# Designing a minibinder against a PilZ domain-containing protein

The binder covers a surface where a helix of the target, bearing arginines and exposed hydrophobic side chains, meets neighbouring strands and loops. The target is a PilZ domain-containing protein from Methylocystaceae, and the 87-residue minibinder engages it mainly through its second and third helices.

Target sequence: MSTKMGELARHRALRNRFQAAHKFRIGAHVLCRIGVRAEKAPFRVTGLLPDGGSGFQYRVRGERDGVERVVTESSLEAAM

Starting binder: NNMEQEKKIEKVMKKLRDILQEIAKEKGKPQKYVEFYYNKVKSIVEELDEDASKKEIVNFVLELLSLAMPKKDFEIVKEKLKKLLNE

A model of the two together, with the target as the first chain:
């Protein structure tokens, strides 16, 4: 019979595996450039999306403007 | 044990697939949207302990989806999938 601690650890491991393929998690602080030559701006990841043909995609929300965008993993870098 | 657990998981996953298809149709999302969440959840939920109840399976599926789905889509899935617990 599994213990509650063993059961919780297994569930935690499964949750980690569920998210592992995407580099960033929902809630992550990331930087993404808006437009040509613009400095990178801060966003928060609000959704993990499938590969669109050019790698994994993300829904992100701008921390300064509140605007949501869909961006590729390669366009993002960790902010914190 | 395994057969009973597999039947519970199959029922939950079938409902989930139907809900994802509804969302994709209504919001114009491609079929890969459906397969992405469906397959990620299925591969994980099949590893649940053999004695999980239907309620525990539904709650775990929703927990997983909350880690990946945009909020608006997740809330639709949550509302509709929880209906299994009343059927």
């Amino acid at each position: 019979m599994s213990t509650k601690m063993g059961e919780l650890a297994r569930h935690r491991a499964l949750r980690n595996r569920f998210q592992a393929a995407h580099k960033f998690r929902i809630g992550a602080h990331v930087l993404c450039r808006i437009g040509v030559r613009a400095e990178k701006a801060p966003f928060r990841v609000t959704g993990l999306l499938p590969d669109g043909g050019s790698g994994f995609q993300y829904r992100v929300r701008g921390e300064r403007d509140g605007v949501e965008r869909v961006v590729t993993e390669s366009s993002l870098e960790a902010a914190m | 044990n395994n057969m009973e657990q597999e039947k519970k998981i199959e029922k939950v996953m079938k409902k989930l697939r139907d809900i994802l298809q509804e969302i994709a149709k209504e919001k114009g999302k491609p079929q890969k949207y459906v397969e992405f969440y469906y397959n990620k959840v299925k591969s994980i939920v099949e590893e649940l302990d053999e004695d999980a109840s239907k309620k525990e399976i539904v709650n775990f599926v929703l927990e997983l989806l909350s880690l990946a789905m945009p909020k608006k889509d997740f809330e639709i899935v949550k509302e509709k999938l929880k209906k299994l617990l009343n059927e």

All structures and changes in binding described here are predictions, not measurements. Edits are always to the binder, and each variant is built on and compared with the current lead, initially the starting design.

## 1. V41I + F60I

Binder Val41, in helix 2, rests against target Phe18, while Phe60, in helix 3, covers target His11 and Leu14. The variant ranks lower. It has no reliable binding pose, so neither its contacts nor the edit responsible can be identified.

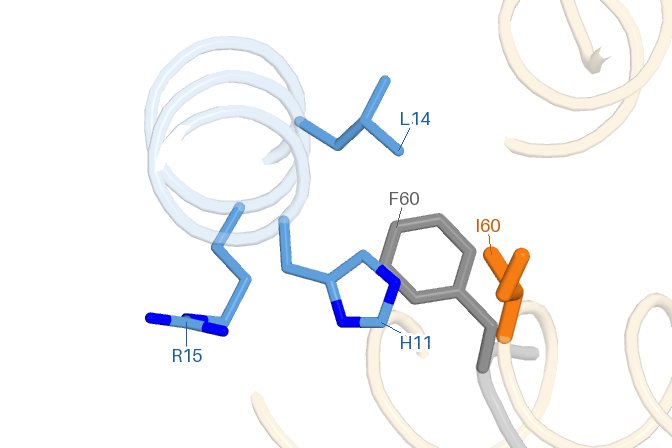
Close-up of F60I near His11, Leu14 and Arg15, with the old side chain gray, the new one orange and target residues blue. In every panel, a dashed line is a polar contact in that particular model; a bond that most other predictions lack is treated as absent in the text.

## 2. K32R + Y37H + E63A

In helix 2, Lys32 and Tyr37 hydrogen-bond to the backbone of target Asp51 and Leu48, respectively. Glu63, in helix 3, forms a salt bridge with target Arg15. This combination underperforms badly in silico, and its placement is uncertain. Alanine cannot form the bridge and histidine is shorter than tyrosine, so several losses may add up.

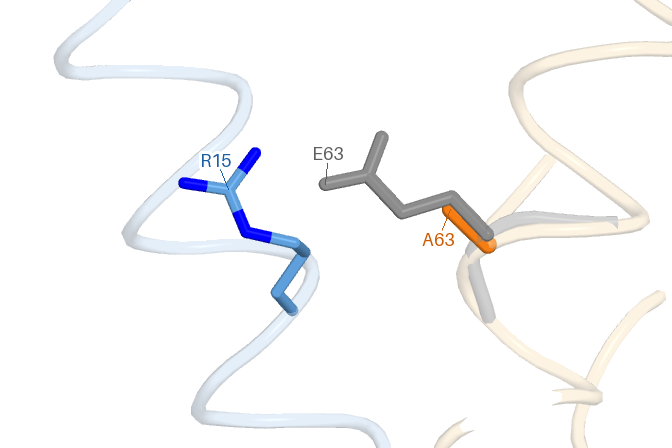
Close-up of E63A with target Arg15.

## 3. F36L

The ring of Phe36, in helix 2, lies against target His22, Leu49 and Pro50. With leucine there, the design ranks far lower and lacks a dependable pose. Hydrophobicity alone seems insufficient: the broad ring probably covers this patch better than a smaller, branched side chain.

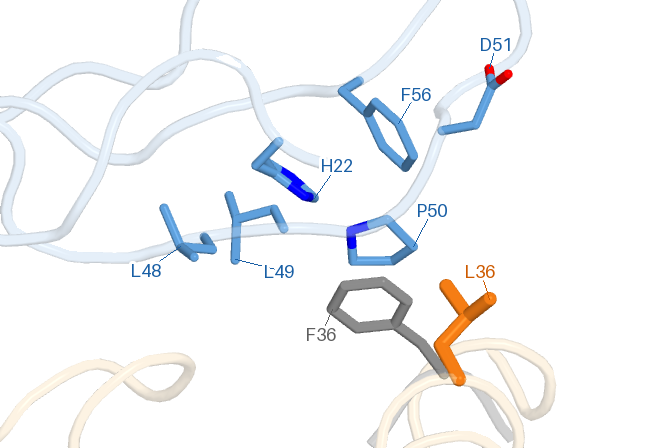
Close-up of F36L with target His22, Leu49, Pro50 and Phe56.

## 4. A68V

Ala68, in helix 3, touches target Phe18 and Leu48 and shares a backbone hydrogen bond with the latter. The valine variant underperforms in silico, with no clear docking arrangement. Where two backbones approach this closely, there may be little room for extra methyl groups.

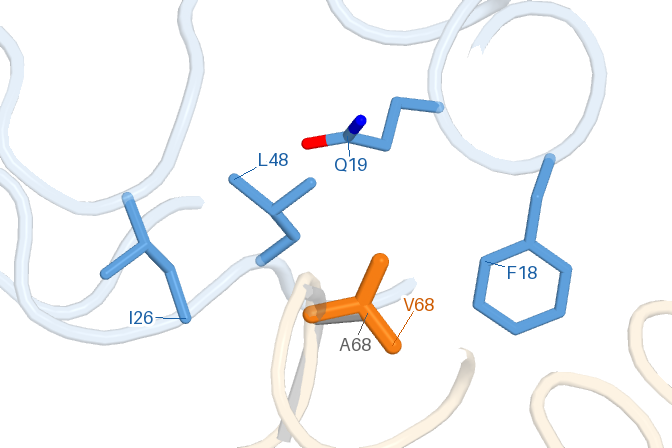
Close-up of A68V with target Phe18 and Leu48.

## 5. M69L

Met69, in the loop after helix 3, only grazes target Ile26 and Thr46. The variant ranks higher and becomes the current lead. Leucine brushes the same residues just as lightly, so the contacts do not explain the gain.

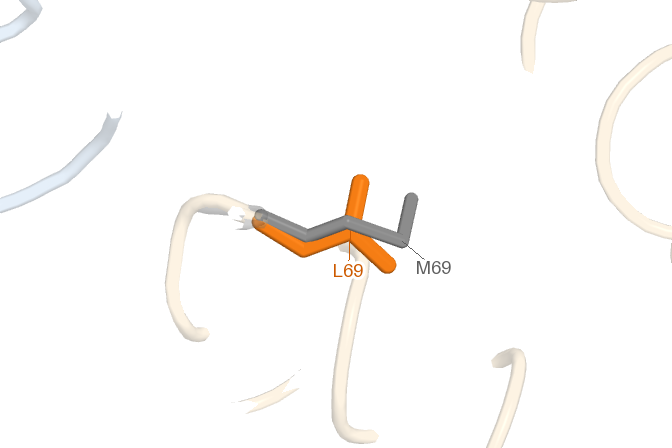
Close-up of M69L, with no target residue near enough to draw.

## 6. K40R + P70R

Lys40, in helix 2, leans on target Phe18 and hydrogen-bonds to its backbone. Pro70, in the loop, contacts target Gly47 and Arg59. Together the edits outperform the current lead in silico, and both are carried forward.

Arg40 keeps the lysine's contacts and adds a hydrogen bond to target His22, as its multi-donor guanidinium group allows. Arg70 forms a salt bridge with target Glu68, although it also lies against the similarly charged Arg59. Either new bond could account for the gain.

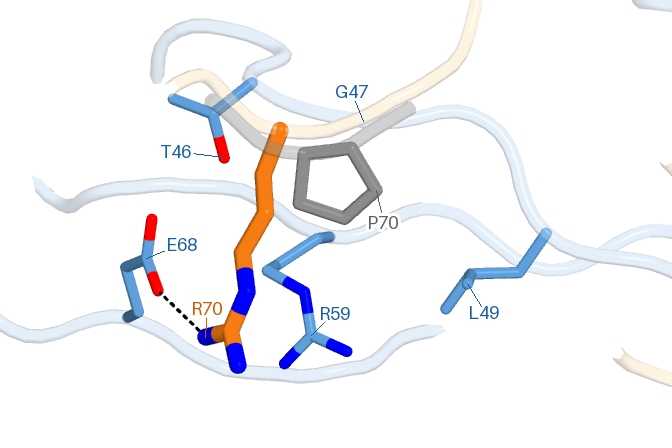
Close-up of P70R with target Gly47, Arg59 and Glu68.

## 7. R40L + E63D

Arg40 links target Phe18 and His22, and Glu63 pairs with target Arg15. The ranking drops steeply, and no trustworthy pose emerges. Aspartate retains the negative charge, whereas leucine cannot make arginine's hydrogen bonds, which makes R40L the likelier cause.

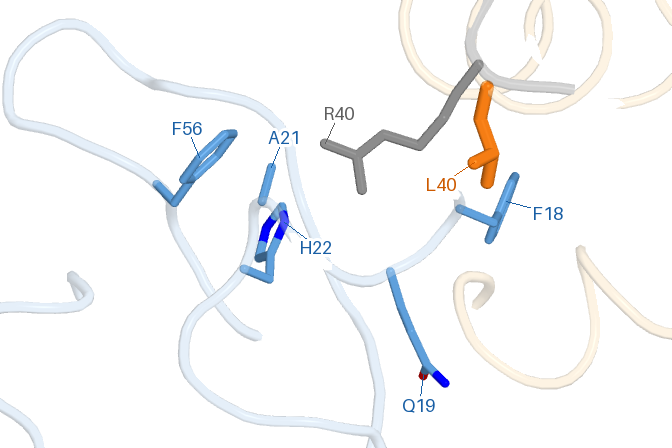
Close-up of R40L with target Phe18 and His22.

## 8. L65Q + L67S

Both leucines belong to helix 3: Leu65 just brushes target Phe18, while Leu67 nestles among target Arg15, Phe18 and Gln19. This variant ranks far lower and cannot be placed reliably. Polar replacements plausibly weaken hydrophobic packing at the interface, within the binder, or both.

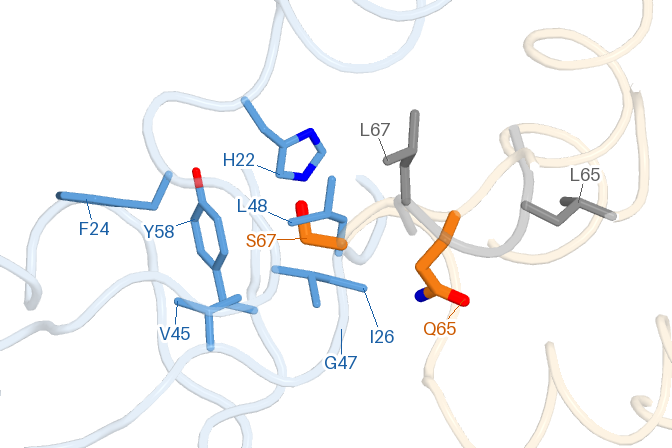
Close-up of L65Q + L67S with target His22, Ile26 and Leu48.

## 9. F36M + L65I + R70W

Phe36 covers target His22, Leu49 and Pro50, Leu65 skims target Phe18, and Arg70 reaches target Arg59 and Glu68. The result is a much lower rank and an unresolved pose. Losing the ring at 36 echoes variant 3, but the edits also remove a salt bridge and add a beta-branched residue to a helix.

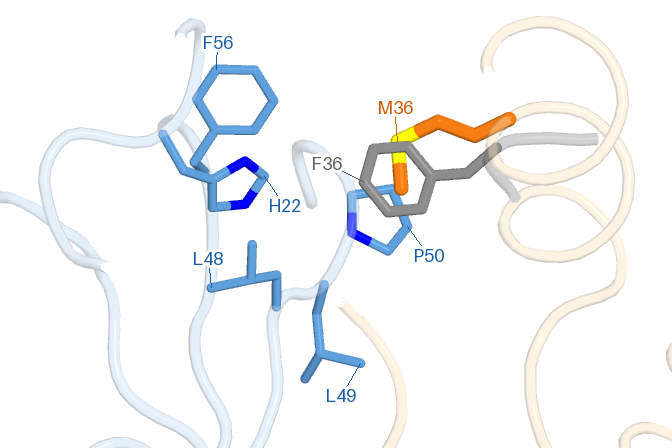
Close-up of F36M with target His22, Leu49 and Pro50.

## 10. K32S + L64F

Lys32 hydrogen-bonds to the backbone of target Asp51, and Leu64, in helix 3, fits against target Arg15 and Phe18. In silico, the pair underperforms by a wide margin, leaving the binding mode unclear. Serine may be too short to reach, or phenylalanine too large to fit.

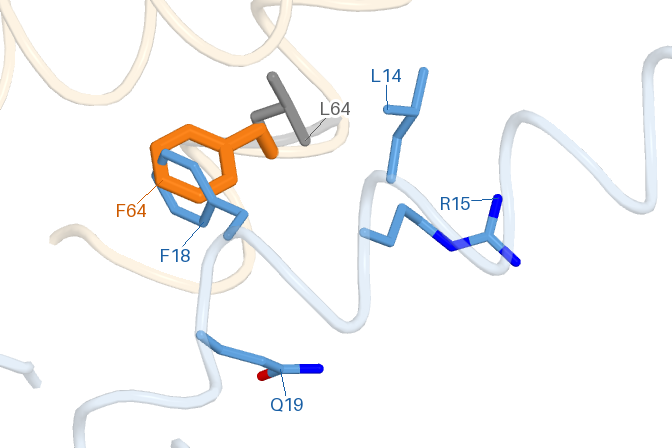
Close-up of L64F with target Leu14, Arg15 and Phe18.

## 11. R40A + S43L

Arg40 bonds to target Phe18 and His22, while Ser43, a turn along helix 2, makes only glancing contact with target Arg17. The design ranks far lower, without a credible pose. Alanine gives up both reach and side-chain hydrogen bonding, a likely cost, though Leu43 may contribute.

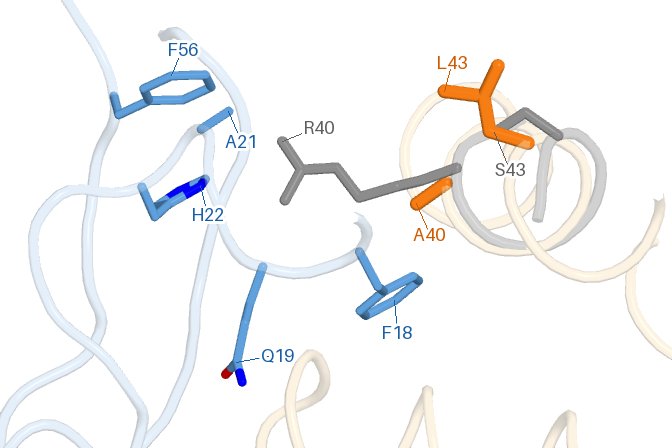
Close-up of R40A + S43L with target Phe18 and His22.

## 12. I44F + R70V

Ile44, in helix 2, sits among target Leu14, Arg17 and Phe18, and Arg70 pairs with target Glu68. A sharp fall in rank follows, and the complex is too uncertain to inspect. The ring could crowd the target helix, and valine cannot sustain the salt bridge.

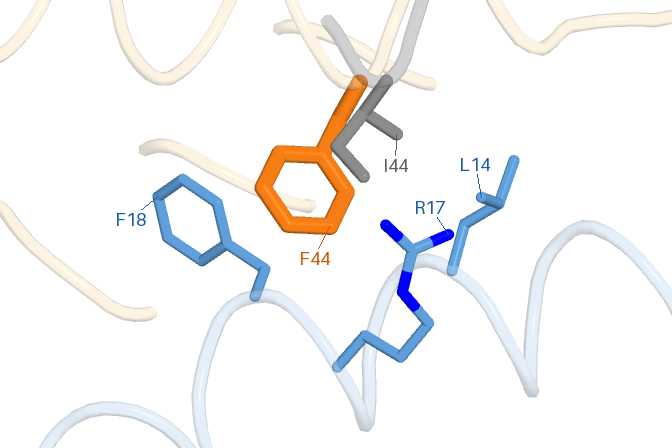
Close-up of I44F with target Leu14, Arg17 and Phe18.

## 13. Y37M + L67W

Tyr37 hydrogen-bonds to the backbone of target Leu48, and Leu67 contacts target Arg15, Phe18 and Gln19. The variant ranks lower, and the binder shifts.

Met37 trades the hydrogen bond for contact with target Pro50. Trp67 keeps leucine's partners, reaches target Ile26 and forms a backbone hydrogen bond with target Leu48. Other contacts appear too, but binder Phe36 loses target His22 and Leu49. The bulky indole may gain its contacts at the expense of the fit elsewhere.

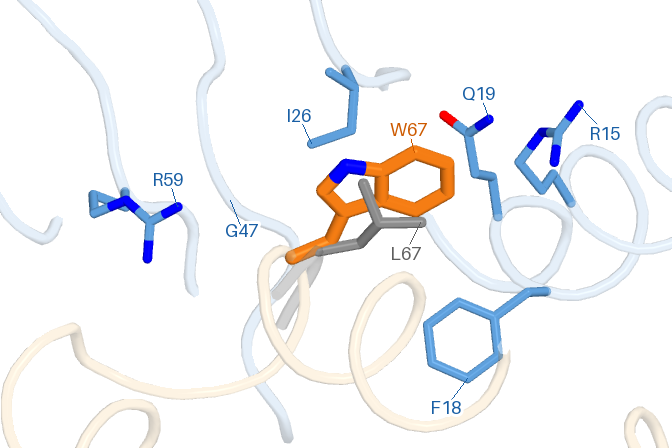
Close-up of L67W with target Arg15, Phe18, Gln19 and Ile26.

## 14. R40K + L67F

Arg40 and Leu67 both touch target Phe18, with Arg40 also bonding to target His22. These edits underperform heavily in silico and yield no firm pose. Lysine lacked the His22 bond in the starting design, and another aromatic at 67 may fit poorly, but the effects cannot be separated.

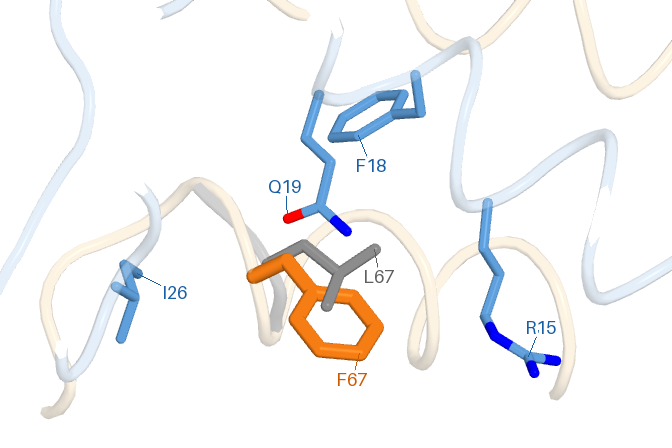
Close-up of L67F with target Arg15, Phe18 and Gln19.

## 15. E79K

Glu79, in helix 4, has no persistent contact with the target. The variant ranks about level with the current lead and is not kept. Lysine finds no lasting partner either, which probably explains why reversing the charge matters so little.

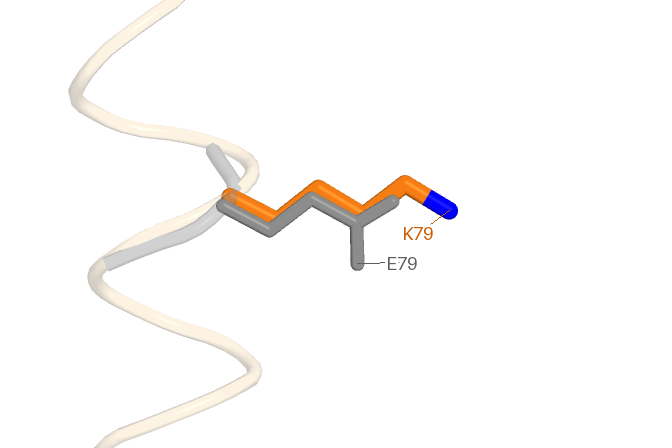
Close-up of E79K, with no target residue near enough to draw.

## 16. F36Y + R40M

Phe36 and Arg40 meet at target His22, the former also covering target Leu49 and Pro50 and the latter target Phe18. Here the design ranks much lower, and its pose is undetermined. Methionine has length but lacks arginine's hydrogen-bond donors, and tyrosine's hydroxyl may be hard to accommodate.

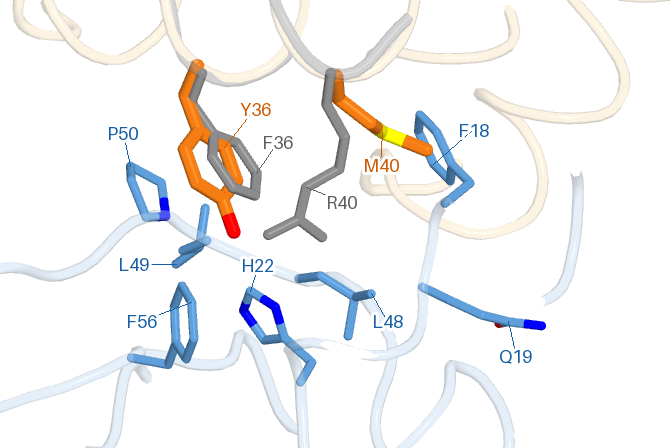
Close-up of F36Y + R40M with target Phe18, His22, Leu49 and Pro50.

## 17. E63D + K71E

Glu63 makes the salt bridge to target Arg15, and Lys71, in helix 4, lightly touches target Thr46. The pair ranks higher, giving a new current lead.

Asp63 preserves both the packing and the bridge, while Glu71 has no stable target contact. The contacts offer no clear explanation, though a more negative binder may suit this arginine-rich surface. That Asp63 is tolerated strengthens the case against R40L in variant 7.

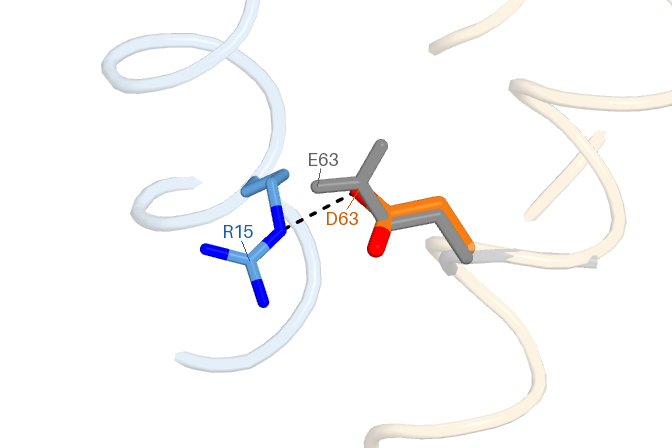
Close-up of E63D with target Arg15.

## 18. F36L + I44V

Phe36 spans the target patch around Pro50, and Ile44 contacts target Leu14, Arg17 and Phe18. This variant underperforms in silico.

Leu36 retains only Pro50, and Val44 only Phe18. The binder moves, bringing Arg40 against target Phe56 but breaking the hydrogen bond from Tyr37 to target Leu48. Both smaller side chains appear to underfill their sites, consistent with variant 3.

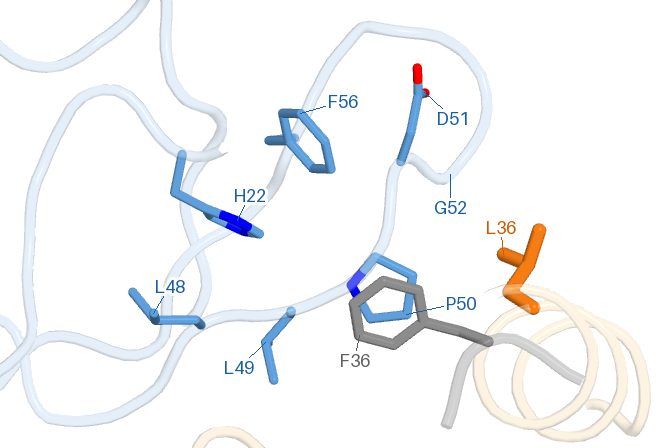
Close-up of F36L with target His22, Leu49, Pro50 and Phe56.

## 19. Y33D + A52V + F60I

Neither Tyr33, in helix 2, nor Ala52, in the following loop, contacts the target consistently, while Phe60 covers target His11 and Leu14. The variant outperforms the current lead in silico, and all three edits are kept.

Asp33 now rests against target Pro50, Val52 grazes target Arg10, and Ile60 keeps phenylalanine's partners. Binder Phe36 gains target Phe56, binder Leu48 gains target Leu14, and Tyr37 exchanges its hydrogen bond for contact with Pro50. Binder Val41 leaves target Phe18, and binder Lys29 no longer sits near the like-charged target Arg59.

The benefit may come from this overall resettling, and no single edit can be credited. F60I also featured in variant 1, so suspicion there falls on V41I, although the backgrounds differ.

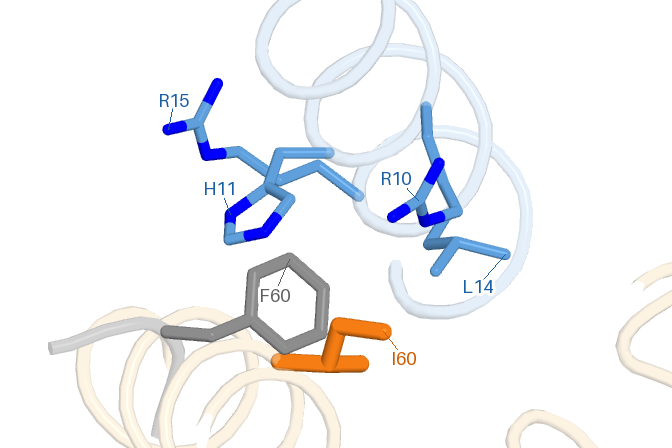
Close-up of F60I with target Arg10, His11, Leu14 and Arg15.

## What the predictions favor

Variant 19 is the best design overall, ranking far higher than the start with a confidently modelled interface. It carries Y33D + K40R + A52V + F60I + E63D + M69L + P70R + K71E.

Final binder: NNMEQEKKIEKVMKKLRDILQEIAKEKGKPQKDVEFYYNRVKSIVEELDEDVSKKEIVNIVLDLLSLALREKDFEIVKEKLKKLLNE

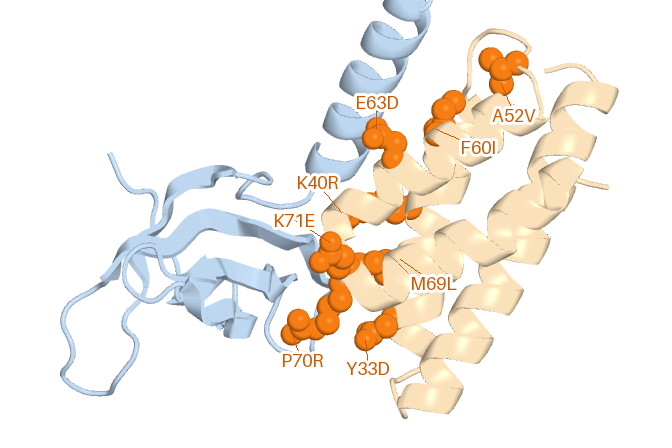
The final complex, with the target pale blue, the binder pale orange and side chains that differ from the start as orange spheres.

The predictions favor a closely fitted hydrophobic centre around target Leu14 and Phe18, supplied by binder Ile44, Ile60, Leu64, Leu67 and a small Ala68. Beside it, phenylalanine is preferred at binder position 36, covering target Leu49, Pro50 and Phe56, with Asp33 and Tyr37 also meeting Pro50.

Arginine is favored at binder position 40, where it lies against target Phe18 and hydrogen-bonds to both that residue's backbone and His22. Acidic side chains suit the rim: binder Asp63 pairs with target Arg15, Glu47 with target Arg17, and Glu50 and Glu56 with target Arg10. Binder Lys32 holds the backbone of target Asp51. Arg70 is less securely supported, since its bridge to target Glu68 is absent from the final model.

The predictions discourage replacing Phe36 or Arg40, enlarging positions 44, 64, 67 or 68, shrinking Ile44, making Leu65 and Leu67 polar, and removing the charge at 63. Only F36L and A68V among these were tested alone, so the rest are inferences from combined edits.